Interviewer: The target is a response regulator from a Deltaproteobacteria bacterium: MDYSPDSMPVEKLRLVLVDDDVDLAMVTQAALEMEGIDVDVAHDGRAGLTLIDRVHPDVVVTDLIMPIADGLQLIQWLMARQGPPVIAISAVGSRLHAARELGAVEALVKPVHPGELAACARKVVRNAATAH

The starting antibody Fv, numbered sequentially along its heavy (HC) and light (LC) chains, is: VH: EVQLQQSGPELVQPGASVKISCKTSGYTRDSRYVHWVKQSHGKSLEWIGGINTNRGTTSYKQSFKDKATLTVDKSSSTAYMELNSLTSEDSAVYYCATKPWKYWGQGTLVTVSA VL: DILLTQSPAILSVSPGERVSFSCRASQSVLELFHWFQQRINGSPRLLIEYASELASGIPSRFSGSGSGTDFTLTINSVESEDIADYYCQQTFGSKITFGSGTKLEIK

Predicted complex (target, then binder):
Amino acid sequence: MDYSPDSMPVEKLRLVLVDDDVDLAMVTQAALEMEGIDVDVAHDGRAGLTLIDRVHPDVVVTDLIMPIADGLQLIQWLMARQGPPVIAISAVGSRLHAARELGAVEALVKPVHPGELAACARKVVRNAATAH
Amino acid sequence: EVQLQQSGPELVQPGASVKISCKTSGYTRDSRYVHWVKQSHGKSLEWIGGINTNRGTTSYKQSFKDKATLTVDKSSSTAYMELNSLTSEDSAVYYCATKPWKYWGQGTLVTVSA
Amino acid sequence: DILLTQSPAILSVSPGERVSFSCRASQSVLELFHWFQQRINGSPRLLIEYASELASGIPSRFSGSGSGTDFTLTINSVESEDIADYYCQQTFGSKITFGSGTKLEIK
Repeated sequence: MDYSPDSMPVEKLRLVLVDDDVDLAMVTQAALEMEGIDVDVAHDGRAGLTLIDRVHPDVVVTDLIMPIADGLQLIQWLMARQGPPVIAISAVGSRLHAARELGAVEALVKPVHPGELAACARKVVRNAATAH
Repeated sequence: EVQLQQSGPELVQPGASVKISCKTSGYTRDSRYVHWVKQSHGKSLEWIGGINTNRGTTSYKQSFKDKATLTVDKSSSTAYMELNSLTSEDSAVYYCATKPWKYWGQGTLVTVSA
Repeated sequence: DILLTQSPAILSVSPGERVSFSCRASQSVLELFHWFQQRINGSPRLLIEYASELASGIPSRFSGSGSGTDFTLTINSVESEDIADYYCQQTFGSKITFGSGTKLEIK
């Protein structure tokens, strides 16, 4: 059924991006929004957890090295509460391995092209829906 | 502004099932997740579970896993909770609430009597 | 499950007095902690979210504080319309839980 232009819009994928690099997060957010993804941003793991609780995103993308609470801590919190699937990003390979061990569904090496990140986010959300 | 309209009160016999509706008026992204809460007369609030209205994925408190079934109809913006195998202990007011926890339905009274 | 213990069960005060409601969690919930008011025959009403953020439309006489395991809701000058039950809630765990409530009475 492809008619219902005035009833209910198709919901955009909603993504929370957690990255302490404010400039990179802003550029990444803008690029993902051009790909049709609704993005909210936090800059540390503790603020990230609060934001995730508030907005209930479909997927989380987190950098792994951040002040206050890092991305590995965020992954641990999200796994413990059966939170949304997590994509880890980092320039540091040993951190990416740790993220996968903690339950991140994907781990990507920086730099990550926004188009690649968008495709990964959509794949992760599809896989989460079918794993039910 | 979002409003949640719940179906009216139910008087049912033990062993029956009931299906409560929660319709969202004034579409918003804040209605992405609907929670269901039980309140027995004179008692505290008890979380039953919740449902993602876009993906249909659910989470339940363990004690309600075999009692309640949460569903959503996206075309009508309506969430449902079905309660099965009713007993007098299921007599309560049932609320829906949406994220944030700011928007609550008016409550649906379910009375289970012989 | 994370147990929330509210105390006292009943608070009885005169109009204009300052009152505080206490809620303790059985383990840390960080700031994923919320307060609700429920008047007789009414639905719950969100007062404070994330420990200290005043919800939209709520009078400034309400405030919240705390983090981790110990949380406080305060009304700095109680009004007659504040007669209600007050509940705490945590959303940190995979299963959401509420406290047993504190009833506010006005003399």

Designer: All structures and binding outcomes here are computed, not measured.

Interviewer: LC Thr91 hydrogen-bonds to target Asp53, LC Phe92 rests against target Leu49 and Trp77, and both backbones bond to target Arg81. Do LC Thr91→Asp and Phe92→Leu improve or worsen binding?

Designer: They greatly worsen predicted binding, and no reliable pose emerges. Aspartate may repel target Asp53, while leucine offers less packing surface.

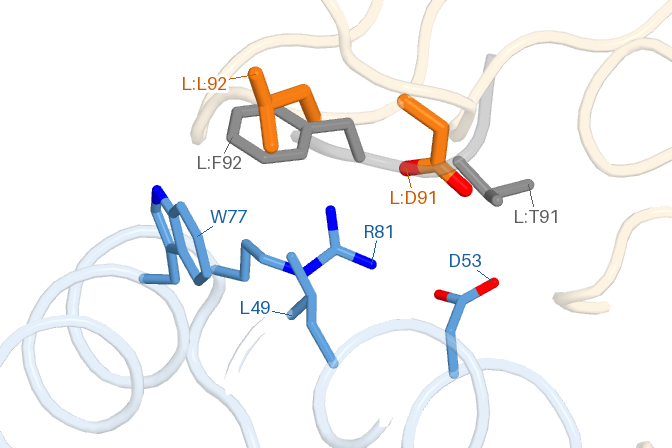
LC Thr91→Asp and Phe92→Leu with target Leu49, Asp53, Trp77 and Arg81, showing old side chains gray, new ones orange and target residues blue. Here and below, any dashes link polar atoms that lie close in one sampled model; the text goes by what most predictions agree on, which may be fewer bonds.

Interviewer: HC Lys99 has no steady target contact. Does HC Lys99→Phe, with LC Phe92→Val beside target Trp77, cost us anything?

Designer: Yes, much predicted binding is lost, and the placement becomes uncertain. Valine may be too short to replace the ring, though either replacement could be responsible.

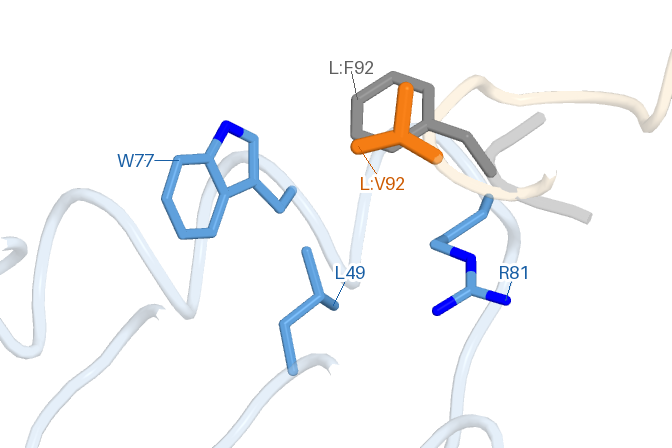
LC Phe92→Val with target Leu49, Trp77 and Arg81.

Interviewer: HC Tyr33 touches target His56. LC Tyr50 lies against target Thr50, Asp53 and Arg54, hydrogen-bonding to the latter two. Would HC Tyr33→Thr with LC Tyr50→Gln hurt the grip?

Designer: Yes, the modelled grip weakens sharply, with no dependable pose. Both replacements remain polar but probably miss the rings' broad packing.

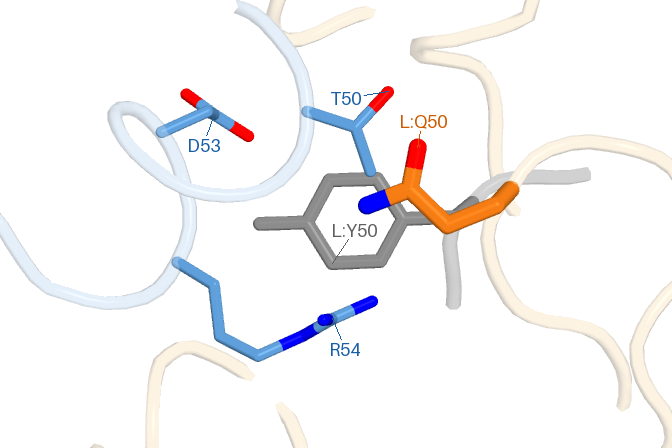
LC Tyr50→Gln with target Thr50, Asp53 and Arg54.

Interviewer: HC Asn54 grazes target Glu11 and Asp58, and LC Phe33 makes no steady contact. Do HC Asn54→Arg and LC Phe33→Leu improve affinity?

Designer: No, predicted affinity drops. Arginine forms a salt bridge with target Glu11 and leucine stays out of contact, so the contacts don't explain the loss.

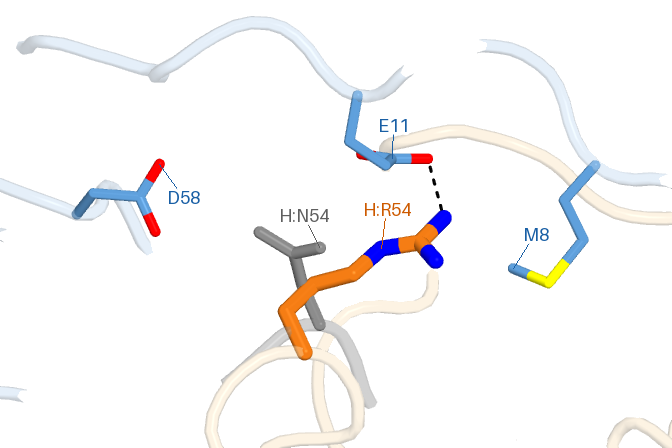
HC Asn54→Arg with target Glu11 and Asp58.

Interviewer: LC Tyr50 and Thr91 both hydrogen-bond to target Asp53. How does a variant with LC Tyr50→Arg and Thr91→Lys compare with the incumbent?

Designer: It is predicted to bind far more weakly, without a settled pose. Positive charges might suit target Asp53, but these long side chains may crowd it and repel target Arg54 and Arg81.

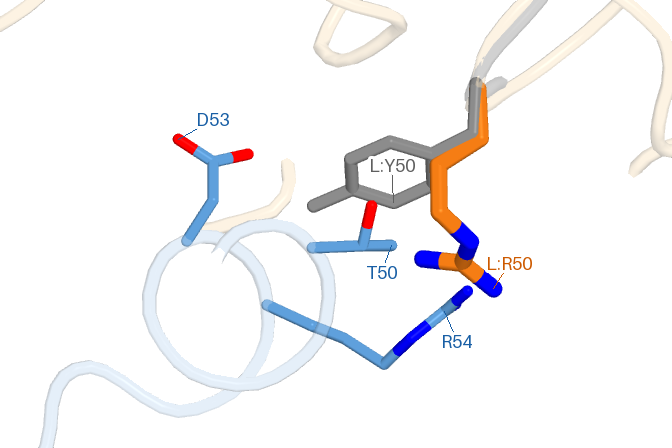
LC Tyr50→Arg, overlaid on the earlier design's pose, with target Thr50, Asp53 and Arg54.

Interviewer: HC Arg55 forms a salt bridge with target Asp58, as LC Glu31 does with target Arg46. Up, down or flat for HC Arg55→Lys with LC Glu31→Asp?

Designer: Far down in the prediction, with no trustworthy pose. The charges are preserved, so reach and geometry probably matter in at least one pair.

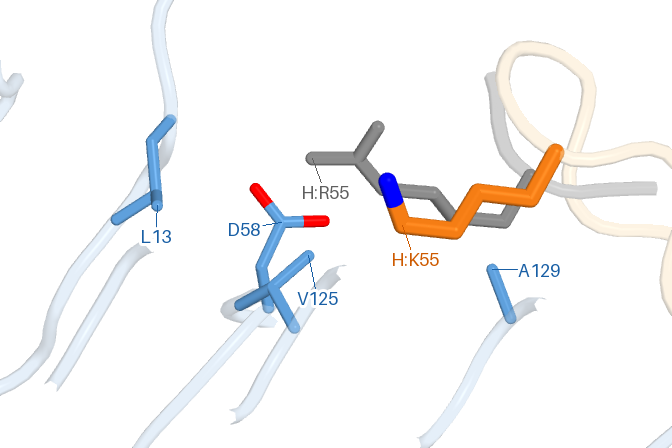
HC Arg55→Lys with target Leu13, Asp58, Val125 and Ala129.

Interviewer: HC Tyr33 meets target His56, and LC Leu32 sits against target Leu49 and Asp53. Do HC Tyr33→Gln and LC Leu32→Arg help or harm binding?

Designer: They badly harm predicted binding, leaving the pose unresolved. Arginine may fit poorly against hydrophobic target Leu49, and the ring at target His56 is gone too.

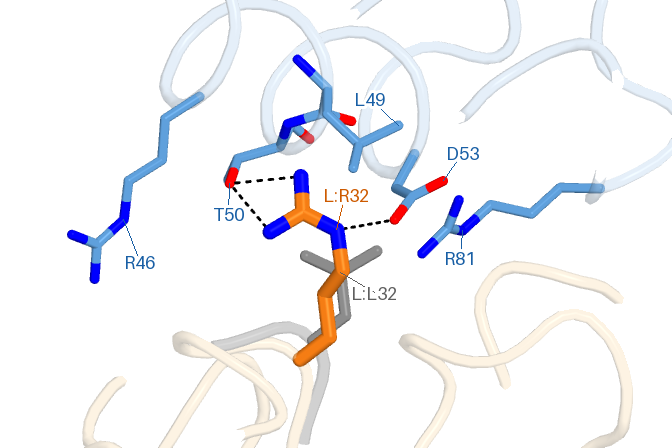
LC Leu32→Arg with target Arg46, Leu49, Thr50, Asp53 and Arg81.

Interviewer: Is there a cost to HC Tyr33→Ala, beside target His56, with HC Asn54→Arg, near target Glu11 and Asp58?

Designer: Yes, predicted binding falls. Alanine scarcely reaches target His56, although HC Arg32 and Pro100 now touch it. The new arginine pairs with both target acids, but HC Arg55 loses its bridge to target Asp58, suggesting that the arginines compete.

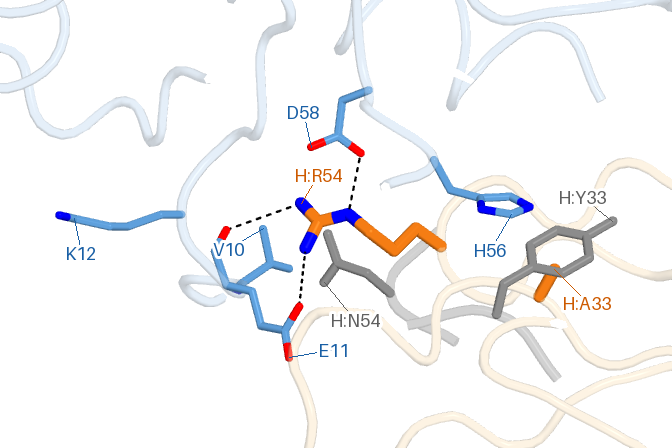
HC Tyr33→Ala and Asn54→Arg with target Glu11, Lys12, His56 and Asp58.

Interviewer: HC Asn54 only brushes the target, and LC Ile96 has no steady contact. Would HC Asn54→Tyr with LC Ile96→Lys hurt the grip?

Designer: No, the predicted grip improves, and this variant becomes the incumbent. Tyrosine spreads across target Glu11, Lys12, Leu13 and Asp58, while lysine sits near the like-charged target Arg81. The added packing is a plausible reason, but the replacements aren't separated.

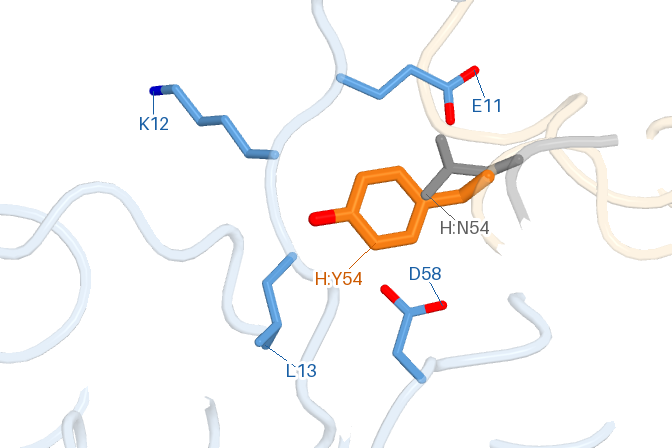
HC Asn54→Tyr with target Glu11, Lys12, Leu13 and Asp58.

Interviewer: HC Tyr54 now covers that patch, and HC Pro100 leans on target Arg54. Do HC Tyr54→Thr and Pro100→Asn raise affinity?

Designer: No, computed affinity drops. Threonine touches only target Glu11, asparagine holds no steady contact, and several HC contacts disappear, including a salt bridge to target Arg14. Reduced coverage may explain it.

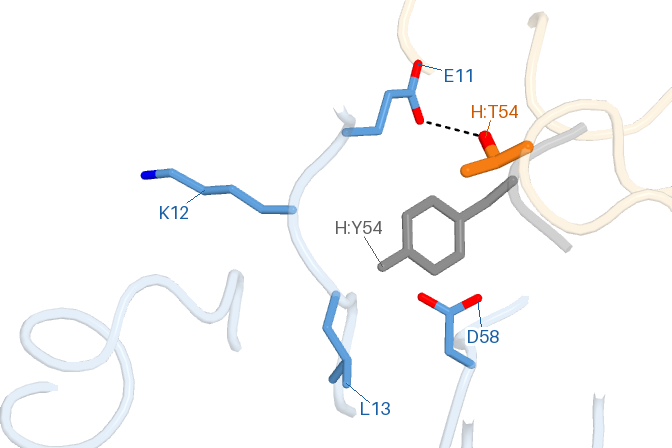
HC Tyr54→Thr with target Glu11, Lys12, Leu13 and Asp58.

Interviewer: LC Leu32 and Phe92 both pack against target Leu49. How does LC Leu32→Asp with Phe92→Thr compare with the incumbent?

Designer: Modelled binding is much weaker, with no convincing pose. Both strip away hydrophobic surface, and aspartate probably repels target Asp53.

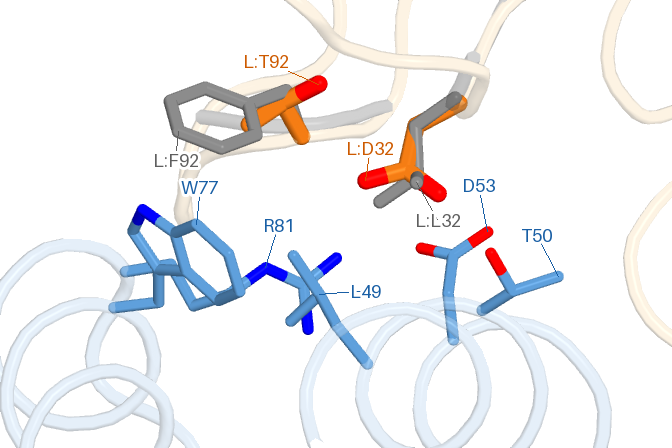
LC Leu32→Asp and Phe92→Thr, overlaid on the earlier design's pose, with target Leu49, Asp53, Trp77 and Arg81.

Interviewer: LC Leu30 touches target Arg46 and Trp77. Up, down or flat for LC Leu30→Phe with HC Tyr54→Arg, on the patch around target Glu11?

Designer: Down, as predicted binding goes. Arginine bridges to target Glu11 and Asp58 but leaves target Lys12 and Leu13. Phenylalanine keeps only target Trp77, and HC Arg29 loses contacts with target Arg14. The salt bridges apparently don't repay those losses.

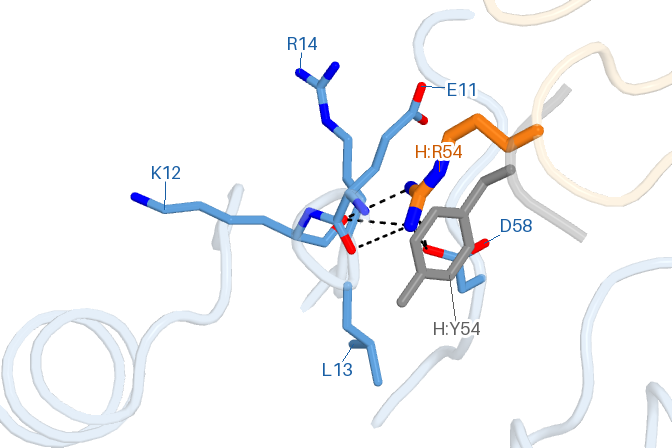
HC Tyr54→Arg with target Glu11, Lys12, Leu13, Arg14 and Asp58.

Interviewer: HC Lys99 lacks a steady partner, while HC Pro100 contacts target Arg54. Do HC Lys99→Gly and Pro100→Asn improve or worsen binding?

Designer: They improve predicted binding, and both carry forward. Glycine makes no steady contact, asparagine just skims target Arg54, and some contacts elsewhere vanish, so contacts don't explain the gain. A more flexible loop is one possibility.

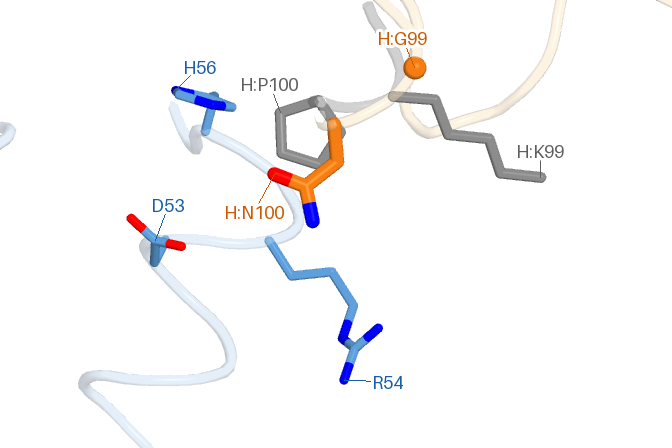
HC Lys99→Gly and Pro100→Asn with target Asp53, Arg54 and His56.

Interviewer: HC Tyr54 rests on target Glu11, Lys12 and Asp58, and LC Thr91 bonds to target Asp53 and Arg81. Do HC Tyr54→Asn and LC Thr91→Arg cost anything?

Designer: Yes, the predicted loss is large. Arginine gains a salt bridge to target Asp53 and keeps the backbone bond, but asparagine hardly reaches target Glu11, and HC Arg32 and Arg55 each lose a contact. Lost packing or arginine's bulk could be responsible.

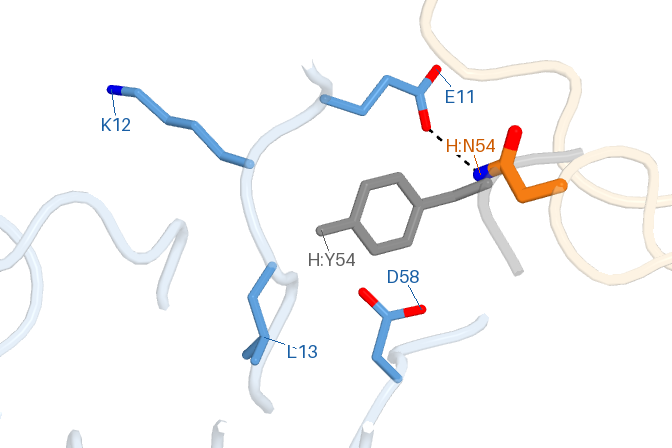
HC Tyr54→Asn with target Glu11, Lys12, Leu13 and Asp58.

Interviewer: Would HC Tyr54→Arg on that same patch, with LC Leu30→Ile against target Arg46 and Trp77, hurt the grip?

Designer: Yes, it is expected to weaken. Isoleucine keeps both partners. Arginine bridges to target Asp58 and bonds to the backbone of target Glu11 and Lys12, yet HC Arg32 and Arg55 again lose contacts. The ring may accommodate its neighbours better.

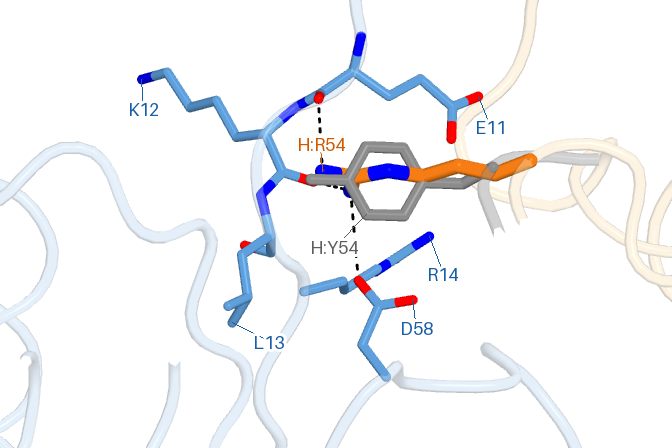
HC Tyr54→Arg with target Glu11, Lys12, Leu13, Arg14 and Asp58.

Interviewer: LC Ser94 touches target Arg81 and Gln82, and LC Lys95 grazes target Gln82. Do LC Ser94→Pro and Lys95→Ser improve affinity?

Designer: Yes, predicted affinity improves, making this the incumbent. Proline packs against target Arg81 and its backbone bonds to target Gln82, which HC Ser59 now touches too. LC Ser95 has no steady contact. A stiffer loop or less positive charge near target Arg81 may help.

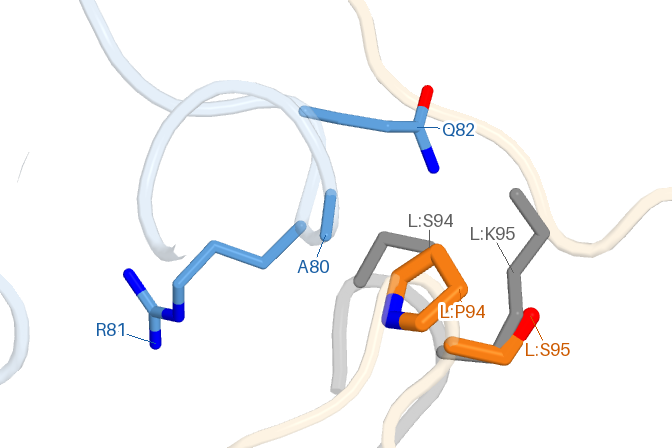
LC Ser94→Pro and Lys95→Ser with target Ala80, Arg81 and Gln82.

Interviewer: Which design is best overall?

Designer: That one, with a confidently modelled interface and far better predicted binding than the start. It carries HC Asn54→Tyr, Lys99→Gly and Pro100→Asn, plus LC Ser94→Pro, Lys95→Ser and Ile96→Lys: VH: EVQLQQSGPELVQPGASVKISCKTSGYTRDSRYVHWVKQSHGKSLEWIGGINTYRGTTSYKQSFKDKATLTVDKSSSTAYMELNSLTSEDSAVYYCATGNWKYWGQGTLVTVSA VL: DILLTQSPAILSVSPGERVSFSCRASQSVLELFHWFQQRINGSPRLLIEYASELASGIPSRFSGSGSGTDFTLTINSVESEDIADYYCQQTFGPSKTFGSGTKLEIK

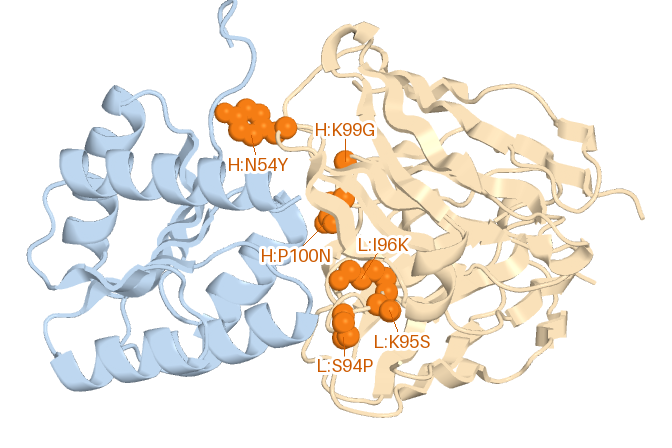
The final complex, with the target pale blue, the binder pale orange and side chains that differ from the start as orange spheres.

Interviewer: What does this target want from a binder?

Designer: The predictions favor hydrophobic LC Leu30, Leu32 and Phe92 over the target's Leu49 and Trp77 patch, with aromatic LC Tyr50 and small, polar LC Thr91 bonding to target Asp53. They keep LC Glu31 against target Arg46, and LC Glu49 and Glu53 against target Arg54.

On the heavy chain, they favor rings: HC Tyr33 at target His56, and HC Tyr54 across target Glu11 to Leu13. HC Arg29 and Arg32 supply salt bridges to target Asp38, Glu11 and Asp58. Glycine and asparagine at HC 99 and 100, and proline and serine at LC 94 and 95, are favored as pairs.

Since replacements always come two at a time, individual roles remain inferences. Still, the predictions argue against shrinking the contacting rings, putting charges at LC 32, 50 or 91, or trading broad packing for an extra salt bridge.